# Fitting a helical minibinder to fibroblast growth factor 18

The target is bovine fibroblast growth factor 18: EENVDFRIHVENQTRARDDVSRKQLRLYQLYSRTSGKHIQVLGRRISARGEDGDKYAQLLVETDTFGSQVRIKGKETEFYLCMNRKGKLVGKPDGTSKECVFIEKVLENNYTALMSAKYSGWYVGFTKKGRPRKGPKTRENQQDVHFMKRYPKGQAELQKPFKYTTVTKRSRRIRPTHPG

The starting binder has 94 residues: GKTEEEKEEERMEKYRDELWKISDKLFAEMEKRLKEAKEKGGKEGEEIAKEIAIFLKKLDDIDDKIMYGENMEQLKKARKEMEELSKEFNKFMN

Folding the sequences together gives this model.
């Protein structure tokens, strides 16, 4: 049909359930499995020492149309969580760089890992003291790169995934050529 | 009562917080001057912007030492480096 481009486009529209949950700007915290605290975007400084409800731990997460790639902005500081070429986690006021894009991976037991979209194989991770790990020292199966999403009270019940996809999902179901 | 180790950790985190405030101020000034250079444009503006970008890269390296420093000696060294960078930047812009 219209070619390989249509097939790639349909695949990029992602799976329905994931599309709904990840196609919009969402507000939540990311609880670190190792520090027992939440990721903070303090400005250029990134830490995982936020108590539940900490204003610097409130994250505005923008997902792409296909739901797998995210940009993460601290609500209070408006800085984006990014990873530079040295694997350093750093907050930047301008989040347009691919260094500020992460691939969200849902792991067993529903933990989430965030792999750099630009530096494949490097993950967002934190030590038990809440200091960032450098990307090259991270691996997907390490607990220090595992997070749990914690939505504001009441918000998760209001953001049912499938209501957002009703219009855009008609074009997607994957046939031999087609990505969303 | 806090242990001596806990008191040292608190001193380090407080000092790190102070360093981040200094770094944020220097960063904001560098970004402001970078924006001004880009708005000026032309050959002169491009050369100034290139030099400021070098200063920003050096500050990023110092931020790494602030973030990952493991003892007060390393943090004090980062502070000295940051103060020297600030002096160099001010001289360049004046």
């Amino acid at each position: 049909e219209e070619n390989v481009d249509f097939r790639i486009h349909v695949e990029n529209q992602t799976r329905a359930r994931d599309d709904v949950s990840r196609k919009q700007l969402r507000l939540y915290q990311l609880y670190s499995r190792t520090s027992g605290k939440h990721i903070q975007v303090l400005g250029r400084r990134i830490s995982a020492r936020g108590e539940d409800g900490d204003k610097y731990a409130q994250l505005l997460v923008e997902t792409d149309t296909f739901g797998s790639q995210v940009r993460i902005k601290g609500k209070e500081t408006e800085f984006y969580l990014c990873m530079n070429r040295k694997g350093k986690l750093v907050g930047k006021p301008d989040g347009t760089s691919k260094e500020c894009v992460f691939i969200e991976k849902v792991l067993e037991n529903n933990y989430t890992a965030l792999m750099s979209a630009k530096y494949s194989g490097w993950y967002v991770g934190f030590t038990k003291k809440g200091r960032p790990r450098k990307g090259p020292k991270t691996r997907e199966n390490q607990q220090d790169v595992h997070f749990m999403k914690r939505y504001p009270k009441g918000q998760a019940e209001l953001q049912k995934p499938f209501k957002y996809t009703t219009v855009t999902k008609r074009s997607r179901r994957i046939r031999p050529t087609h990505p969303g | 009562g806090k242990t001596e180790e806990e008191k040292e950790e608190e001193r380090m985190e407080k000092y790190r917080d102070e360093l981040w405030k200094i770094s944020d101020k220097l960063f904001a000034e560098m970004e402001k001057r970078l924006k001004e250079a880009k708005e000026k444009g032309g050959k002169e503006g491009e050369e100034i912007a290139k030099e400021i970008a070098i200063f920003l890269k050096k500050l990023d390296d110092i931020d790494d030492k602030i973030m990952y420093g493991e003892n007060m000696e390393q943090l004090k060294k980062a502070r000295k480096e940051m103060e020297e960078l600030s002096k160099e930047f001010n001289k360049f812009m004046n």

The target site is rich in positive charge. The binder's first helix lies along the target's Arg44, Arg45 and Arg49, while its second faces Lys86, Lys88, Pro132 and Lys134. All mutations are in the binder. Every structure and change in binding described here is computed, and none has been checked by experiment.

## 1. Asp60 to Leu, Asp64 to Ile

Q: Would this mutant outcompete the starting design for the target?

A: No, it is predicted to lose, so the starting design stays. The binder's Asp60 forms salt bridges with the target's Lys86 and Lys88, and Asp64 with Lys134. Hydrocarbon side chains can neither pair with nor hydrogen-bond to these lysines, a plausible cause, although the mutant cannot be placed reliably on the target.

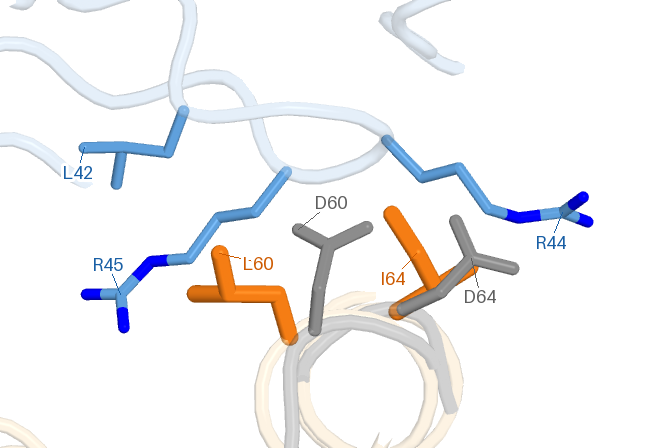
Asp60 to Leu and Asp64 to Ile, with the old binder laid onto the new pose, old side chains gray, new ones orange, and target Leu42, Arg44 and Arg45 blue. Only one of the repeated predictions is pictured each time, with dashes for its possible hydrogen bonds; the description keeps to bonds found in a majority of the models.

## 2. Glu31 to Tyr, Asp63 to Glu

Q: Do these mutations compromise binding?

A: No, they strengthen predicted binding, and both carry forward. Binder Glu31 has no steady partner, whereas Tyr31 rests against target Pro93. Glu63, one carbon longer than aspartate, keeps the salt bridge to target Arg44 and also reaches Lys88. Either mutation, or both, could supply the gain.

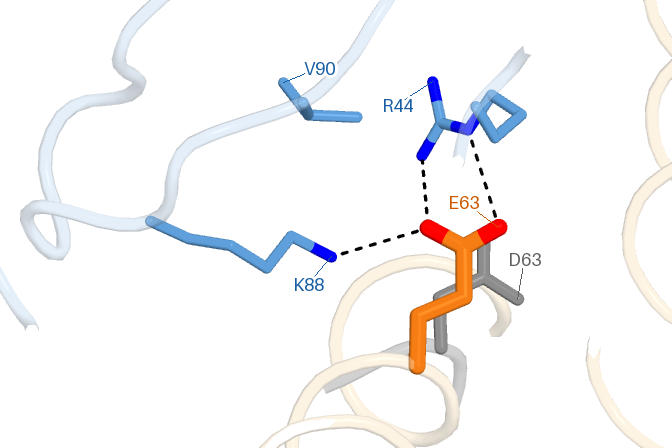
Asp63 to Glu, with target Arg44, Lys88 and Val90.

## 3. Arg16 to Val, Trp20 to Gln

Q: What happens to affinity with this pair?

A: Predicted affinity falls sharply, and the pair is dropped. Val16 still touches target Arg131, but where Trp20 lies against both Arg44 and Arg45 of the target, Gln20 meets only Arg45. The binder also shifts position. Losing the broad indole ring is a likely cause, though the two mutations are not separated.

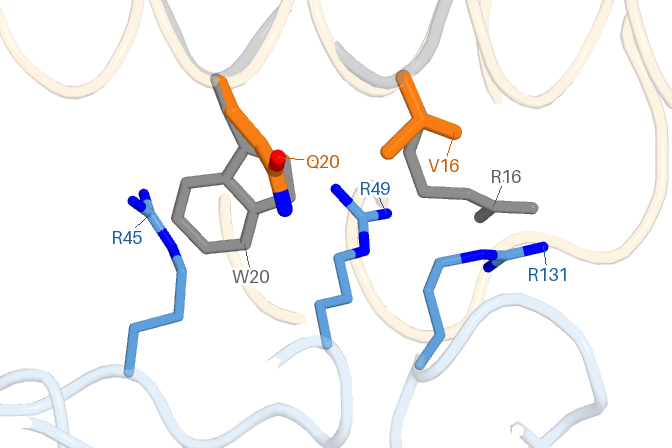
Trp20 to Gln and Arg16 to Val, with target Arg45, Arg49 and Arg131 and the old binder laid onto the new pose.

## 4. Phe27 to Tyr

Q: Would this mutant beat the best design so far?

A: No, it is expected to lose narrowly, so Phe27 stays. Phenylalanine nestles against the target's Arg44, Phe79 and Pro93. Tyrosine keeps only Arg44, and the binder's neighbouring Tyr31 loses Pro93 too. The added hydroxyl seems a slightly awkward fit for this partly nonpolar patch.

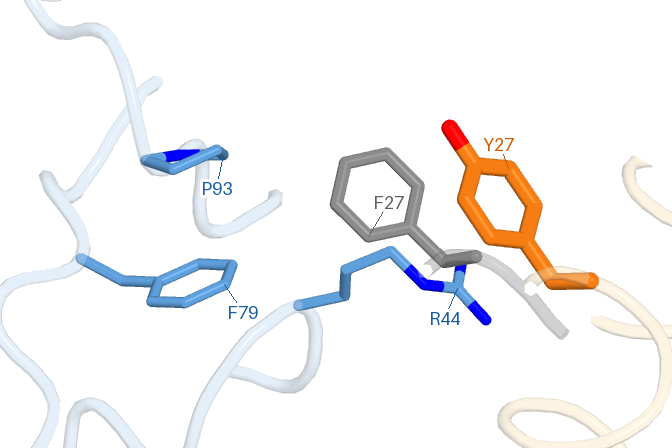
Phe27 to Tyr, with target Arg44, Phe79 and Pro93.

## 5. Glu51 to Lys, Glu63 to Asp, Lys91 to Glu

Q: Does binding suffer with these mutations?

A: Yes, predicted binding suffers badly, and none is kept. The shorter Asp63 holds target Arg44 but loses Lys88. Binder positions 51 and 91 have no steady target contact before or after, so suspicion falls on position 63, although the two charge reversals could act indirectly.

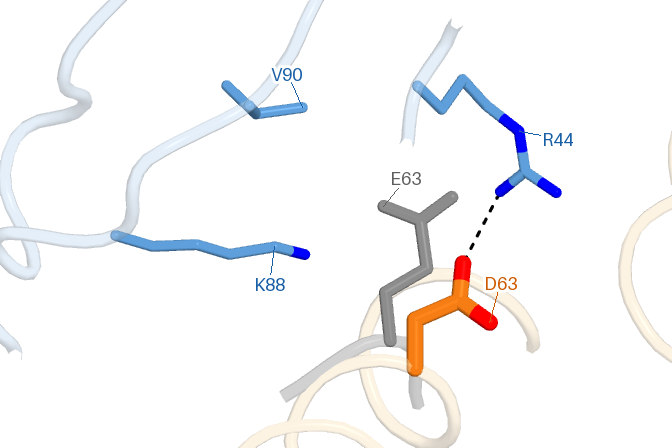
Glu63 to Asp, with target Arg44, Lys88 and Val90.

## 6. Asp61 to Tyr, Tyr68 to Glu

Q: How does affinity respond to this pair?

A: Computed affinity holds about steady, and neither mutation is adopted. Binder position 61 gives up its salt bridge to target Lys86, while position 68 trades packing against target Lys134 for a salt bridge to it. The effects may cancel, or both may be small.

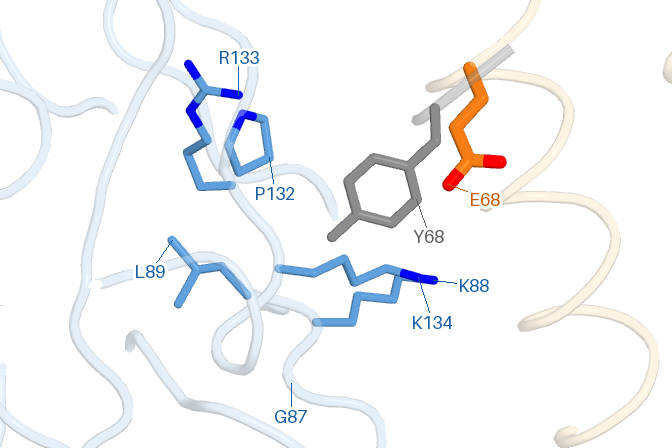
Tyr68 to Glu, with target residues including Pro132, Arg133 and Lys134.

## 7. Glu39 to Ala, Glu63 to Asn, Met67 to Glu

Q: Would this mutant win against the best design so far?

A: No, it is predicted to lose heavily and is set aside. Neutral Asn63 only grazes target Arg44 and Lys88, where glutamate pairs with both. Glu67 gains salt bridges to target Arg45 and Arg131, and binder position 39 stays off the interface. The charge lost at position 63 may outweigh the new pairings.

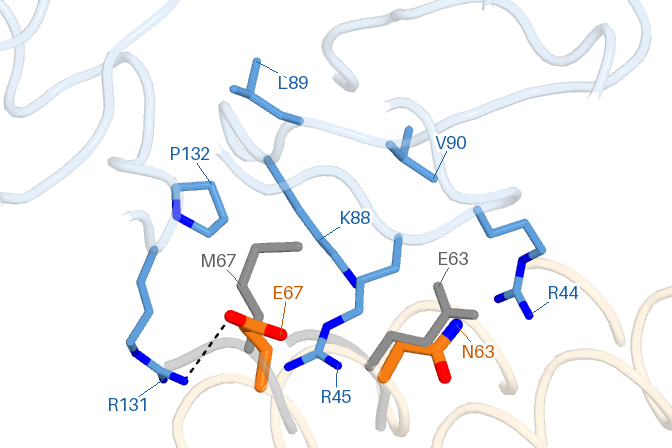
Met67 to Glu and Glu63 to Asn, with target residues including Arg44, Arg45, Lys88 and Arg131.

## 8. Glu39 to Ala, Met67 to Glu, Met82 to Leu

Q: Is binding compromised by this combination?

A: No, modelled binding is far stronger, and all three carry forward. Met67 leans on the target's Lys88 and Pro132. Glu67 keeps the Pro132 contact, pairs with target Arg45 and Arg131, and adds a backbone hydrogen bond with Arg131. The binder's Ala39 and Leu82 have no steady target partners, making Glu67 the likeliest contributor, though it is never tested alone. Mutant 7 shares two of these mutations, which further suggests that Asn63 is its weak point.

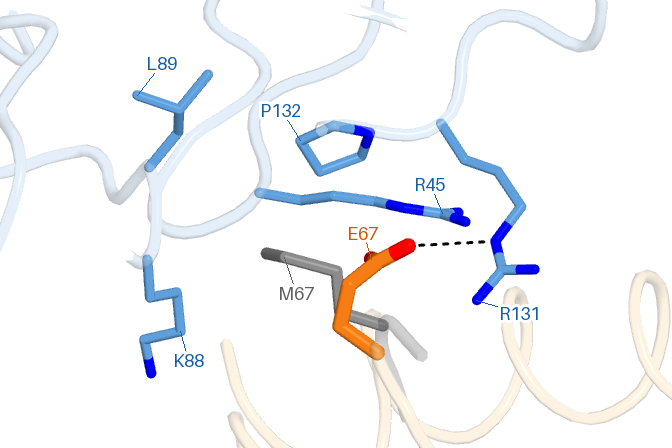
Met67 to Glu, with target residues including Arg45, Arg131 and Pro132.

## 9. Arg16 to Ala, Tyr31 to Glu, Glu67 to Met

Q: What do these mutations do to affinity?

A: Predicted affinity drops steeply, so they are discarded. Ala16 removes a positive charge beside target Arg131, which might be expected to help. But Glu31 loses target Pro93, and Met67 cannot form salt bridges with target Arg45 and Arg131. Those reversions probably overwhelm any relief.

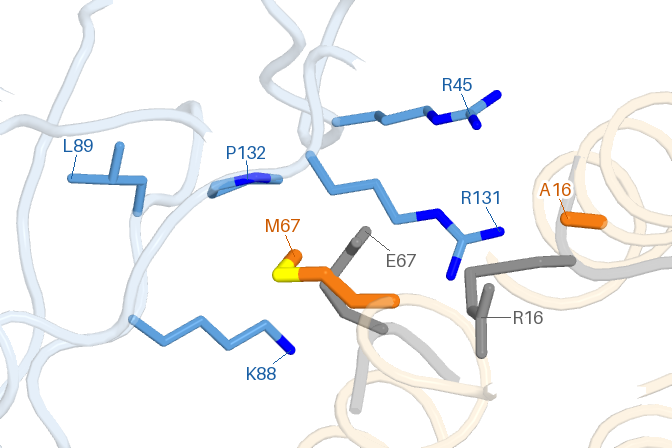
Glu67 to Met and Arg16 to Ala, with target residues including Arg45, Lys88, Arg131 and Pro132.

## 10. Asp24 to Glu, Tyr31 to Lys, Glu63 to Asp

Q: Would this mutant outcompete the best design so far?

A: No, it is predicted to fall far behind and is dropped. Glu24 keeps aspartate's contacts with target Arg44 and adds a salt bridge. However, Asp63 loses target Lys88, and neither Lys31 nor the binder's Phe27 holds target Pro93. These losses are the likelier explanation.

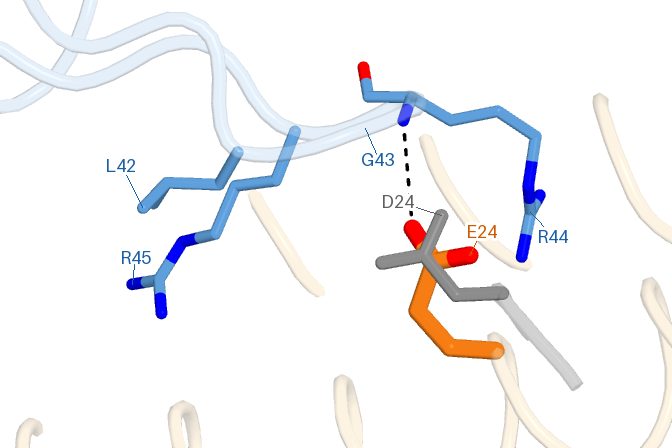
Asp24 to Glu, with target Leu42, Gly43, Arg44 and Arg45.

## 11. Asp17 to Glu

Q: Does this mutation weaken binding?

A: No, it slightly strengthens predicted binding and is kept. Asp17 pairs with the target's Arg45 and Arg49, while Glu17 merely brushes Arg45. Elsewhere, binder Glu13 and Asp60 gain salt bridges to target Arg49 and Lys86, respectively, and binder Glu67 loses its bridge to Arg131. This reshuffling does not clearly explain the gain.

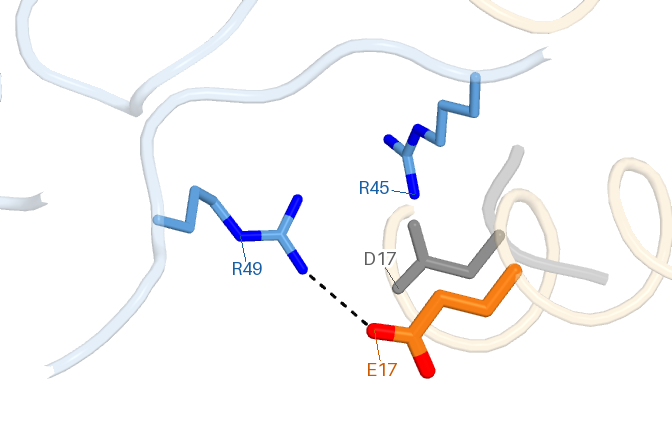
Asp17 to Glu, with target Arg45 and Arg49.

## 12. Asp60 to Tyr, Glu63 to Asp, Asp64 to Tyr

Q: Where does affinity go with these mutations?

A: Modelled affinity stays about level, and none is adopted. The salt bridges from binder positions 60 and 64 vanish, and Asp63 loses target Lys88. In exchange, Tyr60 lies against target Arg44 and Val90 and hydrogen-bonds to the Gly91 backbone. Tyr64 rests along target Lys86, Lys88 and Lys134, hydrogen-bonding to the last. Rings with polar tips may compensate in a way that leucine and isoleucine cannot.

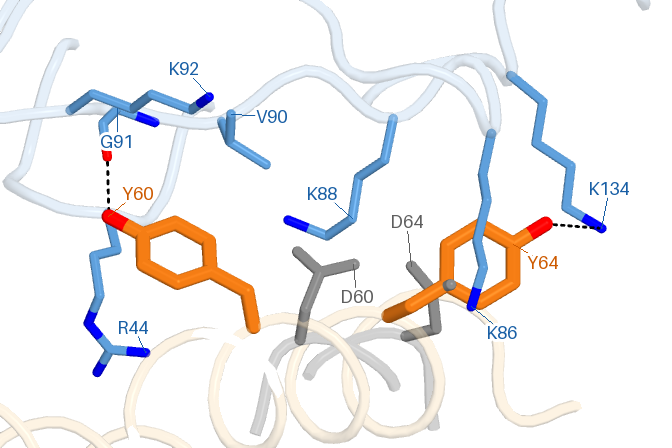
Asp60 to Tyr and Asp64 to Tyr, with target residues including Arg44, Lys88, Val90, Gly91 and Lys134.

## 13. Met12 to Ile

Q: Would this mutant beat the best design so far?

A: Probably not; they are predicted to be evenly matched, and Met12 stays. Neither side chain steadily touches the target, which fits the neutral result despite some rearranged contacts elsewhere.

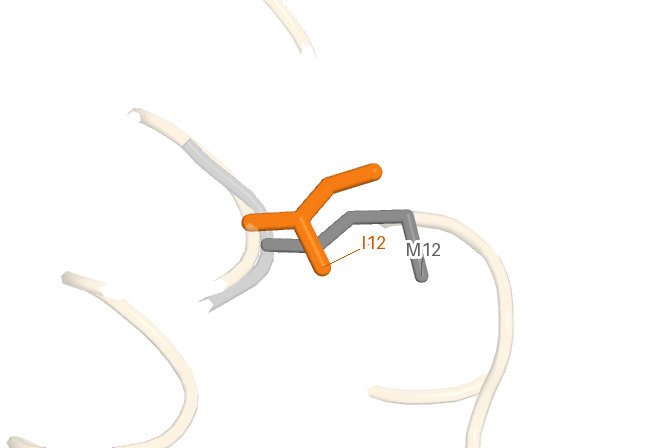
Met12 to Ile, with no target residue close enough to draw.

## 14. Arg16 to Glu, Asp24 to Glu

Q: Does this pair compromise binding?

A: No, predicted binding is essentially unchanged, and the best design so far stands. Glu16 turns a like-charge encounter with target Arg131 into a salt bridge, and Glu24 extends its contacts to target Gly43 and the Arg45 backbone. Meanwhile, binder Glu13 loses its bridges to target Arg45 and Arg49, possibly offsetting those gains.

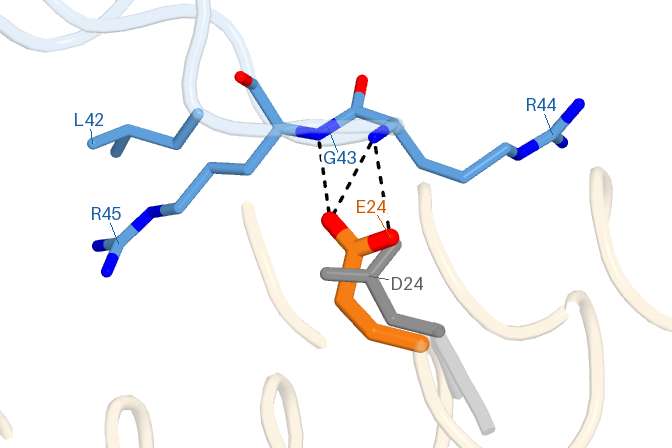
Asp24 to Glu, with target Leu42, Gly43, Arg44 and Arg45.

## What this target wants from a binder

The overall best design is mutant 11: GKTEEEKEEERMEKYREELWKISDKLFAEMYKRLKEAKAKGGKEGEEIAKEIAIFLKKLDDIEDKIEYGENMEQLKKARKELEELSKEFNKFMN

It carries Asp17 to Glu, Glu31 to Tyr, Glu39 to Ala, Asp63 to Glu, Met67 to Glu and Met82 to Leu. Its interface is modelled with confidence, and it is predicted to bind far better than the start.

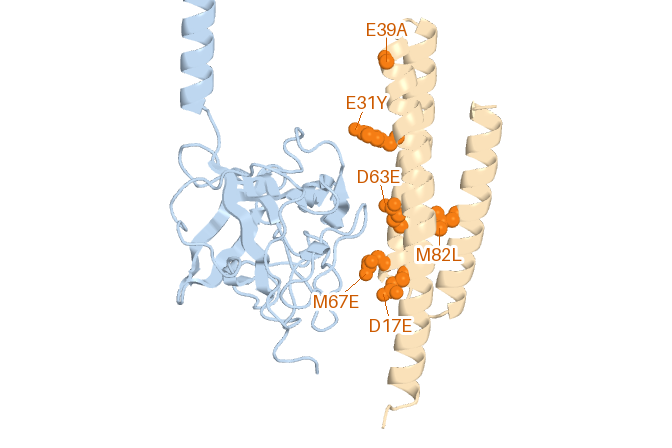
The final complex, with the target pale blue, the binder pale orange and side chains that differ from the start as orange spheres.

The predictions favor an acidic second helix. Glutamate at binder position 63 spans target Arg44 and Lys88, and glutamate at 67 pairs with target Arg45 while touching Pro132. Aspartates at binder positions 60 and 64 engage the target's lysines, though tyrosines are tolerated there in one combination.

On the first helix, the predictions favor aromatic rings: Trp20 against target Arg44 and Arg45, Phe27 against target Arg44, Phe79 and Pro93, and Tyr31 on that same proline. Glutamate has a slight edge at binder position 17.

They argue against leucine and isoleucine together at binder positions 60 and 64 and, mildly, tyrosine at 27. Replacing the rings at 20 or 31, shortening or neutralizing Glu63, and restoring Met67 also look risky, although that evidence comes from combined mutations. Even on this positively charged site, a new salt bridge does not guarantee better predicted binding, so check which existing contacts are lost along with it.